A tryptophan sits just ahead of a pair of cysteines in the target, a thioredoxin domain-containing protein from Limnohabitans. The site around it is built mostly of loops and helices, and the starting design is a 69-residue minibinder that meets it with two helices. Every structure and binding outcome described here comes from a prediction model, and none has been measured.

Target sequence: MTDHLTHGPLHIACLCAEWCVICRSYAPLFQQMAAETPDHAWHWIDIEDHEDALPGIDIETFPTIVILDHQGLFCFAGTVEPRPDMLKRLVQSAQTGHLQLSPADAAPWMPVKTLLGLR

Starting design: SNPEAIRLIRMTEERARLIIEYIREIERAIRNGEAGRRDMRRFAYRLDLMIRDLILGIRMLIRHLRENA

The first trial combines R15Q in the binder's first helix with L56F in its second. R15 lies against the target's V21 and I22, and L56 against I22. The pair is predicted to bind far better than the start and becomes the working design. Q15 retains V21, while F56 spreads from I22 to the target's T61, T79 and P82. The larger ring plausibly covers surface that leucine cannot reach, although the substitutions share the credit.

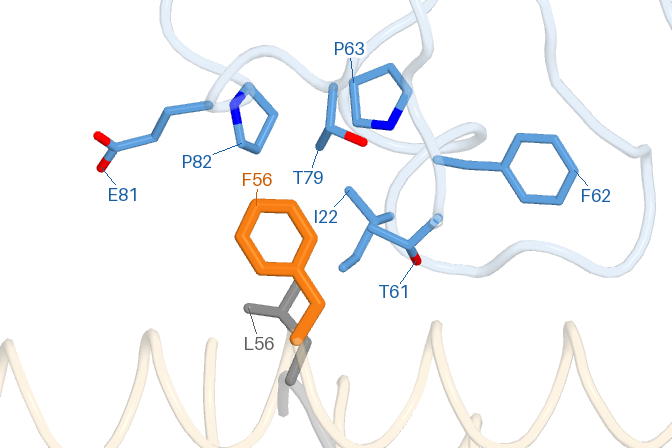
L56F near the target's I22, T61, T79 and P82, with the old side chain gray, the new one orange and the target's residues blue. Dashes in these pictures mark polar contacts in a single prediction; the text goes by what most predictions agree on, which may be fewer bonds.

Next come R7E and R63Y. R7 only grazes the target's S25, whereas R63 forms a salt bridge with its E81. The variant shows reduced predicted binding. Neither new residue keeps a lasting contact. The lost bridge is a likely cause, but the charge reversal at position 7 could also contribute.

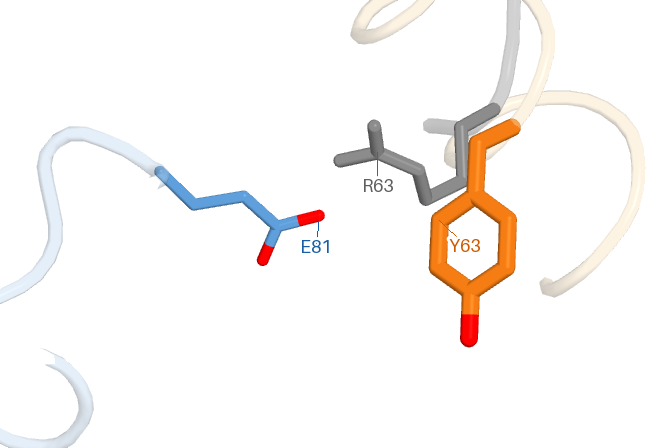
R63Y beside the target's E81.

G57P replaces a second-helix glycine that brushes the target's I22. Judged against the working design, the modelled hold is much looser. Proline gets no better purchase on I22, and the binder's F56 loses the target's T61 and T79. Proline lacks the amide hydrogen that a helix needs, so it probably distorts this stretch.

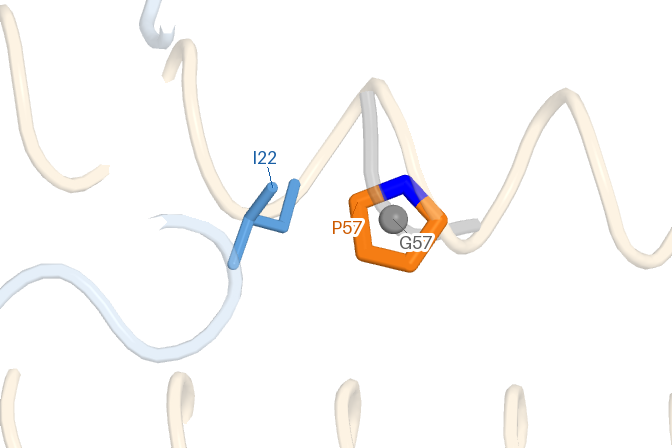
G57P beside the target's I22.

Consider M50V with D53F. M50 rests on the target's W19, while D53 touches its C20 and I22 and hydrogen-bonds to the backbone of V21. Predicted affinity falls sharply. The model cannot place this variant with confidence, so its contacts are unknown. A bulky ring may crowd position 53, or valine may be too short to cover W19.

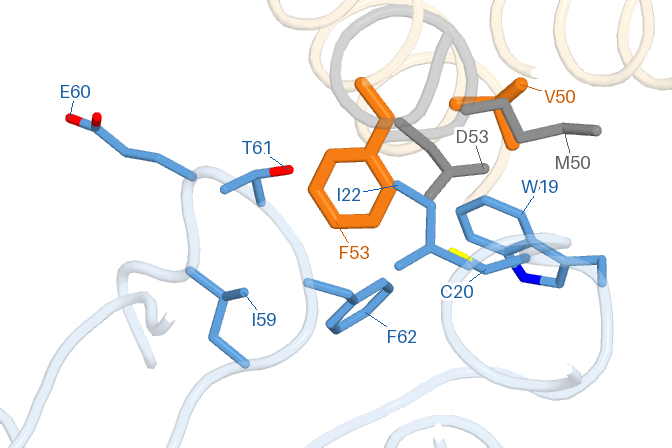
M50V and D53F with the target's W19, C20, I22 and F62.

R7F and D53E alter the arginine near the target's S25 and the aspartate next to its C20, V21 and I22. According to the prediction, they make the binder no better or worse at holding the target. F7 settles against S25, and E53 touches C20 and the target's F62, bonding to the latter's backbone. Contacts appear to be traded without net benefit, and the working design stands.

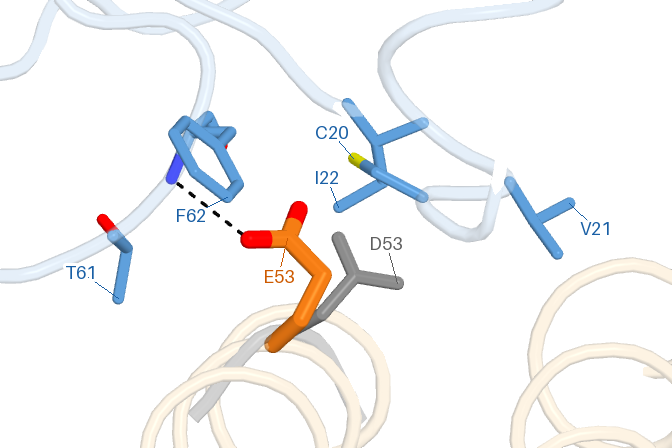
D53E among the target's C20, V21, I22, T61 and F62.

The next trial pairs E14D with R46E. E14 touches the target's V21 and forms a salt bridge with its R24, and R46 lies along its W19. The computed result is far worse than the working design. No reliable arrangement of the complex emerges. Aspartate may fall short of R24, and glutamate at position 46 would face a like charge in the target's E48, but these effects cannot be separated.

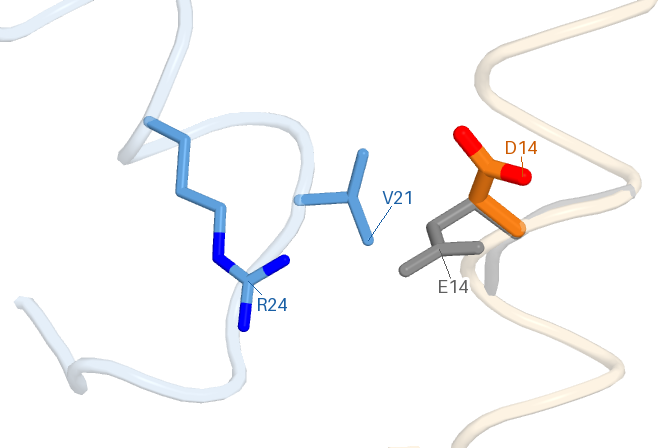
E14D near the target's V21 and R24, with the variant laid onto the earlier design's pose.

G57L returns to the glycine at the edge of the target's I22. The variant shows greatly improved predicted binding and becomes the working design. L57 makes full contact with I22, and the binder's Q15 gains hydrogen bonds to the backbone of the target's W19 and V21. Those bonds also appeared with proline, so the likelier explanation is that leucine fills a hydrophobic gap while favoring the helix.

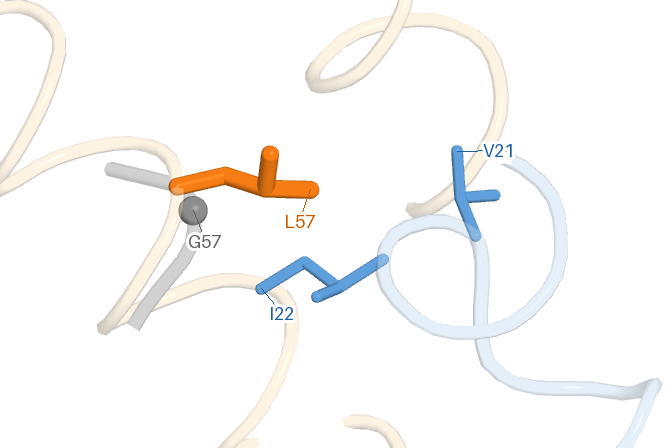
G57L beside the target's V21 and I22.

R52H changes an arginine that hydrogen-bonds to the backbone of the target's E60. Against the working design, the modelled hold is looser. Histidine only skims the target's E60 and T61, and neighboring binder residues lose contacts too. Arginine's length probably lets it reach a backbone that histidine cannot.

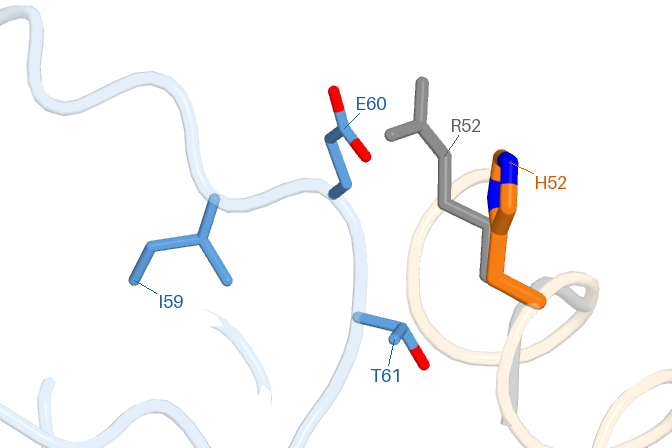
R52H beside the target's I59, E60 and T61.

Take L18K, at a first-helix leucine lightly touching the target's W19, V21 and R24. Predicted affinity is greatly lowered. Lysine makes fuller contact with W19 and V21, but brings its positive charge close to R24. Repulsion, together with the cost of holding a charge against greasy surface, probably outweighs the added contact.

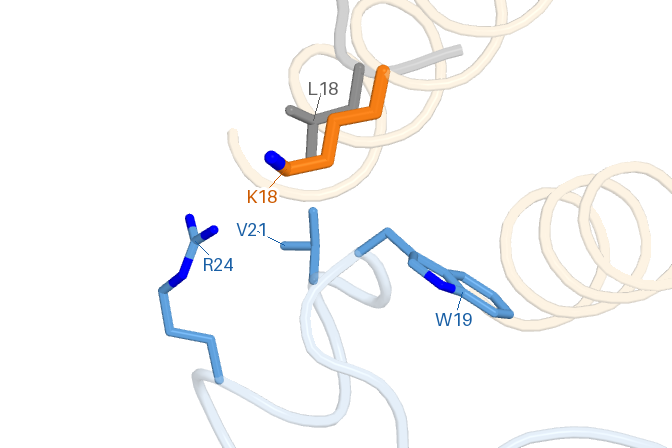
L18K among the target's W19, V21 and R24.

D53S shortens the aspartate that touches the target's C20 and I22 and bonds to the backbone of V21 and I22. The prediction is that the binder holds the target better, and this variant becomes the working design. The aspartate's contacts disappear, but the binder's backbone at positions 52 and 53 now hydrogen-bonds to the target's T61, and F56 regains the target's T79. A small, neutral residue may let the helix seat better without burying a charge.

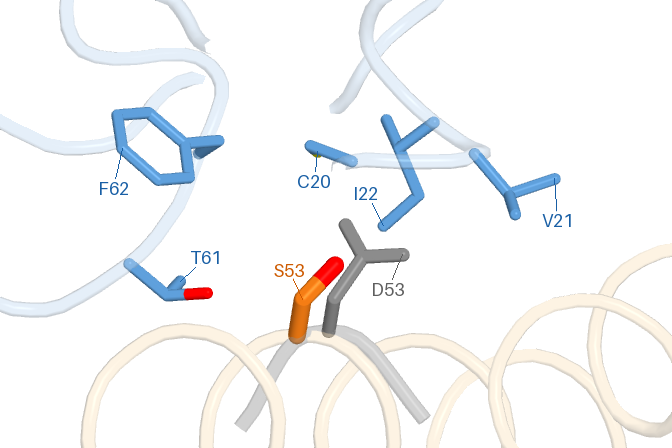
D53S among the target's C20, V21, I22, T61 and F62.

Y45L removes a tyrosine that lies against the target's G56 and bonds to the backbone of its I57. The computed outcome is about equal to the working design, which is retained. Leucine has no persistent contact with the target, suggesting that the tyrosine contributes little.

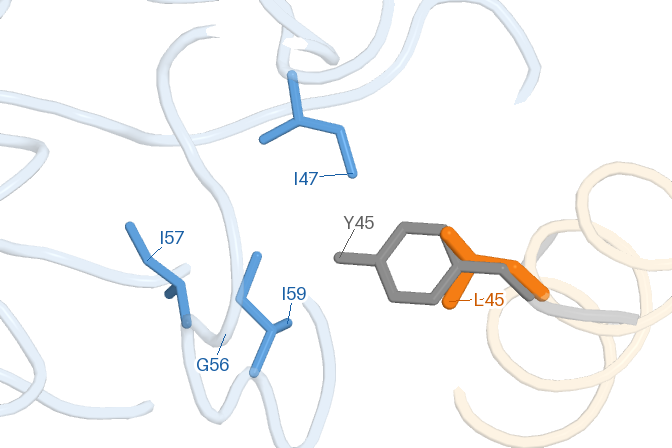
Y45L near the target's I47, G56, I57 and I59.

E14Q neutralizes the glutamate that touches the target's V21 and pairs with its R24. The variant shows essentially unchanged predicted binding and is not adopted. Glutamine keeps V21 but loses the salt bridge, so the charge pair seems dispensable when the side chain keeps its length.

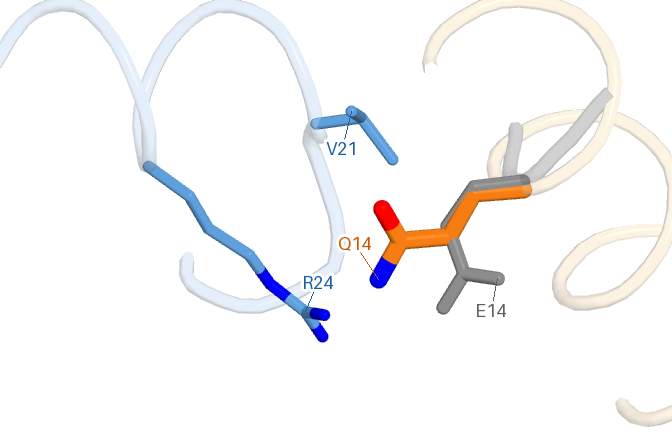
E14Q beside the target's V21 and R24.

M11R and R63K are tried together. M11 spans the target's V21, I22 and S25, and R63 pairs with its E81. The modelled grip is looser than that of the working design. K63 preserves the salt bridge, whereas R11 keeps only V21. This points toward lost hydrophobic cover at position 11, though neither substitution is tested alone.

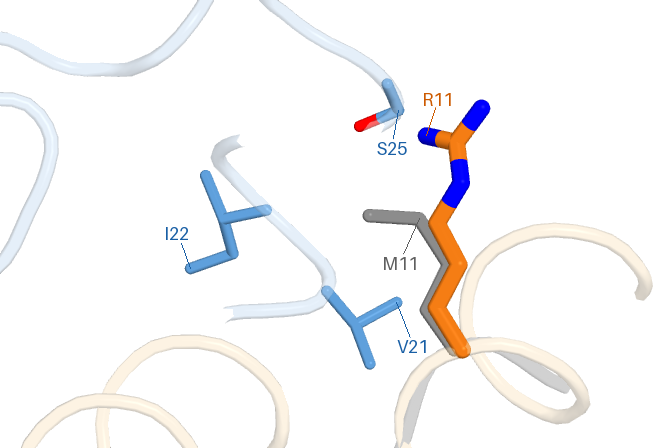
M11R beside the target's V21, I22 and S25.

Consider R7K, at the arginine that just reaches the target's S25. Predicted affinity is neither raised nor lowered, and the arginine stays. Lysine makes the same glancing contact, as suits a position at the rim of the interface.

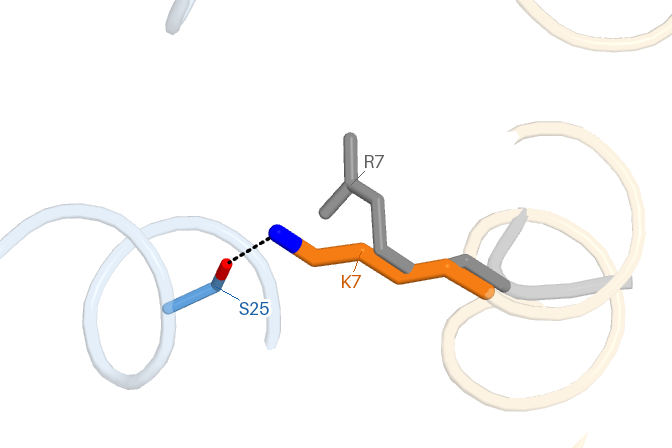
R7K near the target's S25.

N32R changes a first-helix asparagine with no regular contact with the target. According to the prediction, the binder holds about as well as before, and the substitution is set aside. Arginine finds no partner either, presumably because the position is too remote.

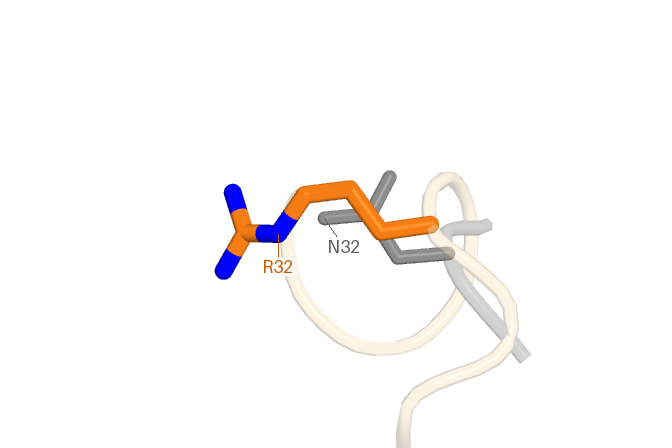
N32R, with no target residue close enough to be drawn.

M60N replaces the methionine resting on the target's P82. The computed result is worse than the working design. Asparagine loses that contact, and the binder's F56 loses the target's T79. A short polar side chain is probably a poor partner for the nonpolar proline ring.

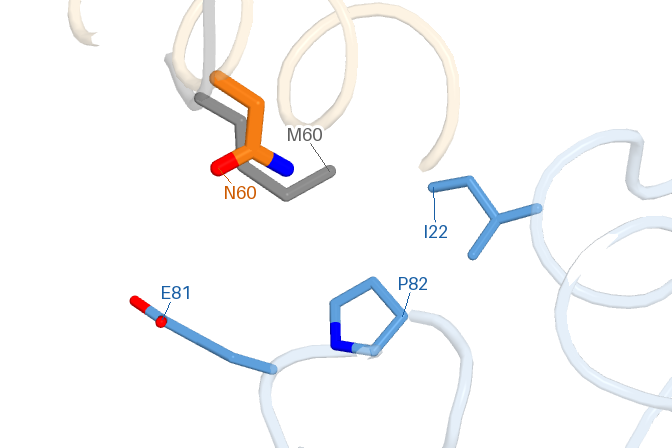
M60N near the target's I22, E81 and P82.

M11Y and L57F put aromatic rings in place of two residues that touch the target's I22, with M11 also covering its V21 and S25. The variant shows greatly reduced predicted binding. Both rings keep their predecessors' partners, but the binder's F56 loses I22, and the backbone bond from its R52 to the target's T61 disappears. Crowding around I22 is a reasonable inference, though either ring could be responsible.

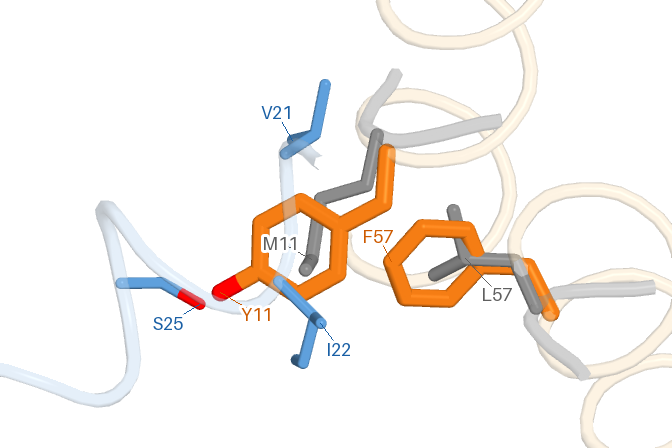
M11Y and L57F around the target's V21, I22 and S25.

R46K comes with F56Y. R46 lies along the target's W19 and pairs with its E48, while F56 covers its I22, T61, T79 and P82. The modelled hold is neither firmer nor looser, so the working design is kept. K46 retains W19 without the salt bridge, and Y56 retains all but T79. The backbone bond from the binder's S53 to T61 is also lost. Preserving a long chain and a ring appears to be enough.

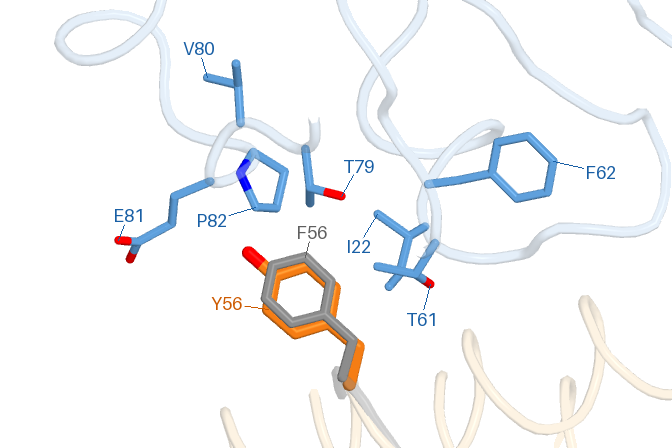
F56Y among the target's I22, T61, T79 and P82.

Now take R46P, at the same arginine beside the target's W19 and E48. Predicted affinity is lowered. Proline still touches W19 but cannot pair with E48. Since the lysine variant also lacks that bridge and fares as well as the working design, strain in the helix or poorer cover of W19 is the likelier cause.

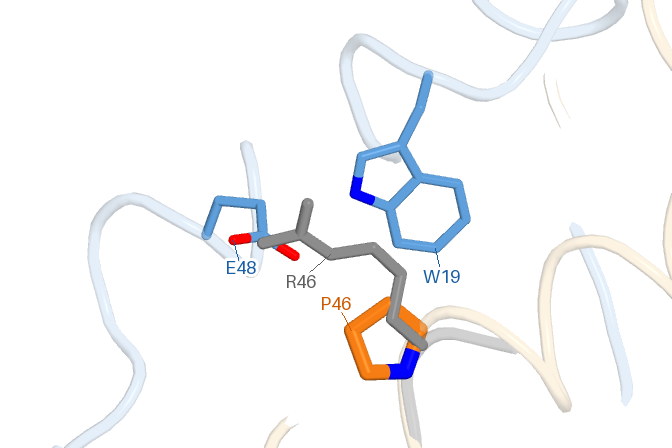
R46P beside the target's W19 and E48.

The best design overall carries R15Q, D53S, L56F and G57L. It is predicted to bind far better than the start, and its interface is modelled with confidence.

Final design: SNPEAIRLIRMTEEQARLIIEYIREIERAIRNGEAGRRDMRRFAYRLDLMIRSLIFLIRMLIRHLRENA

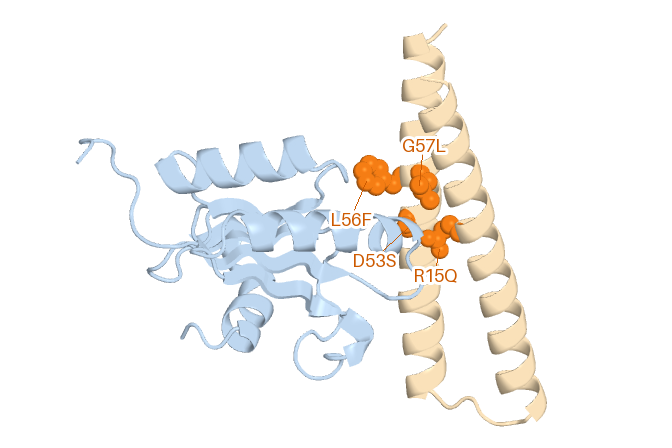
The whole final complex, with the target pale blue, the binder pale orange and the side chains that differ from the start as orange spheres.

The predictions favor a binder that covers the target's W19, V21, I22 and P82 with well-fitted nonpolar side chains. On the binder, this means an aromatic ring at position 56, leucine at 57 against I22, methionine at 60 against P82 and probably methionine at 11 over V21 and I22. The binder's L49 and M50 cover W19, helped by arginine or lysine at 46, although neither 49 nor 50 is tested alone.

Among the binder's polar residues, the predictions favor a small, neutral serine at 53 and a long arginine at 52 that reaches the target's backbone at I59 and E60. The binder's Q15 bonds to the backbone at W19 and V21, and a positive charge at 63, facing the target's E81, seems worth keeping. Binder positions 7, 32 and 45 appear tolerant, as does losing the charge at 14. The predictions disfavor proline at 46 or 57, lysine at 18 near the target's R24, a short polar residue at 60, and aromatic rings placed at both 11 and 57.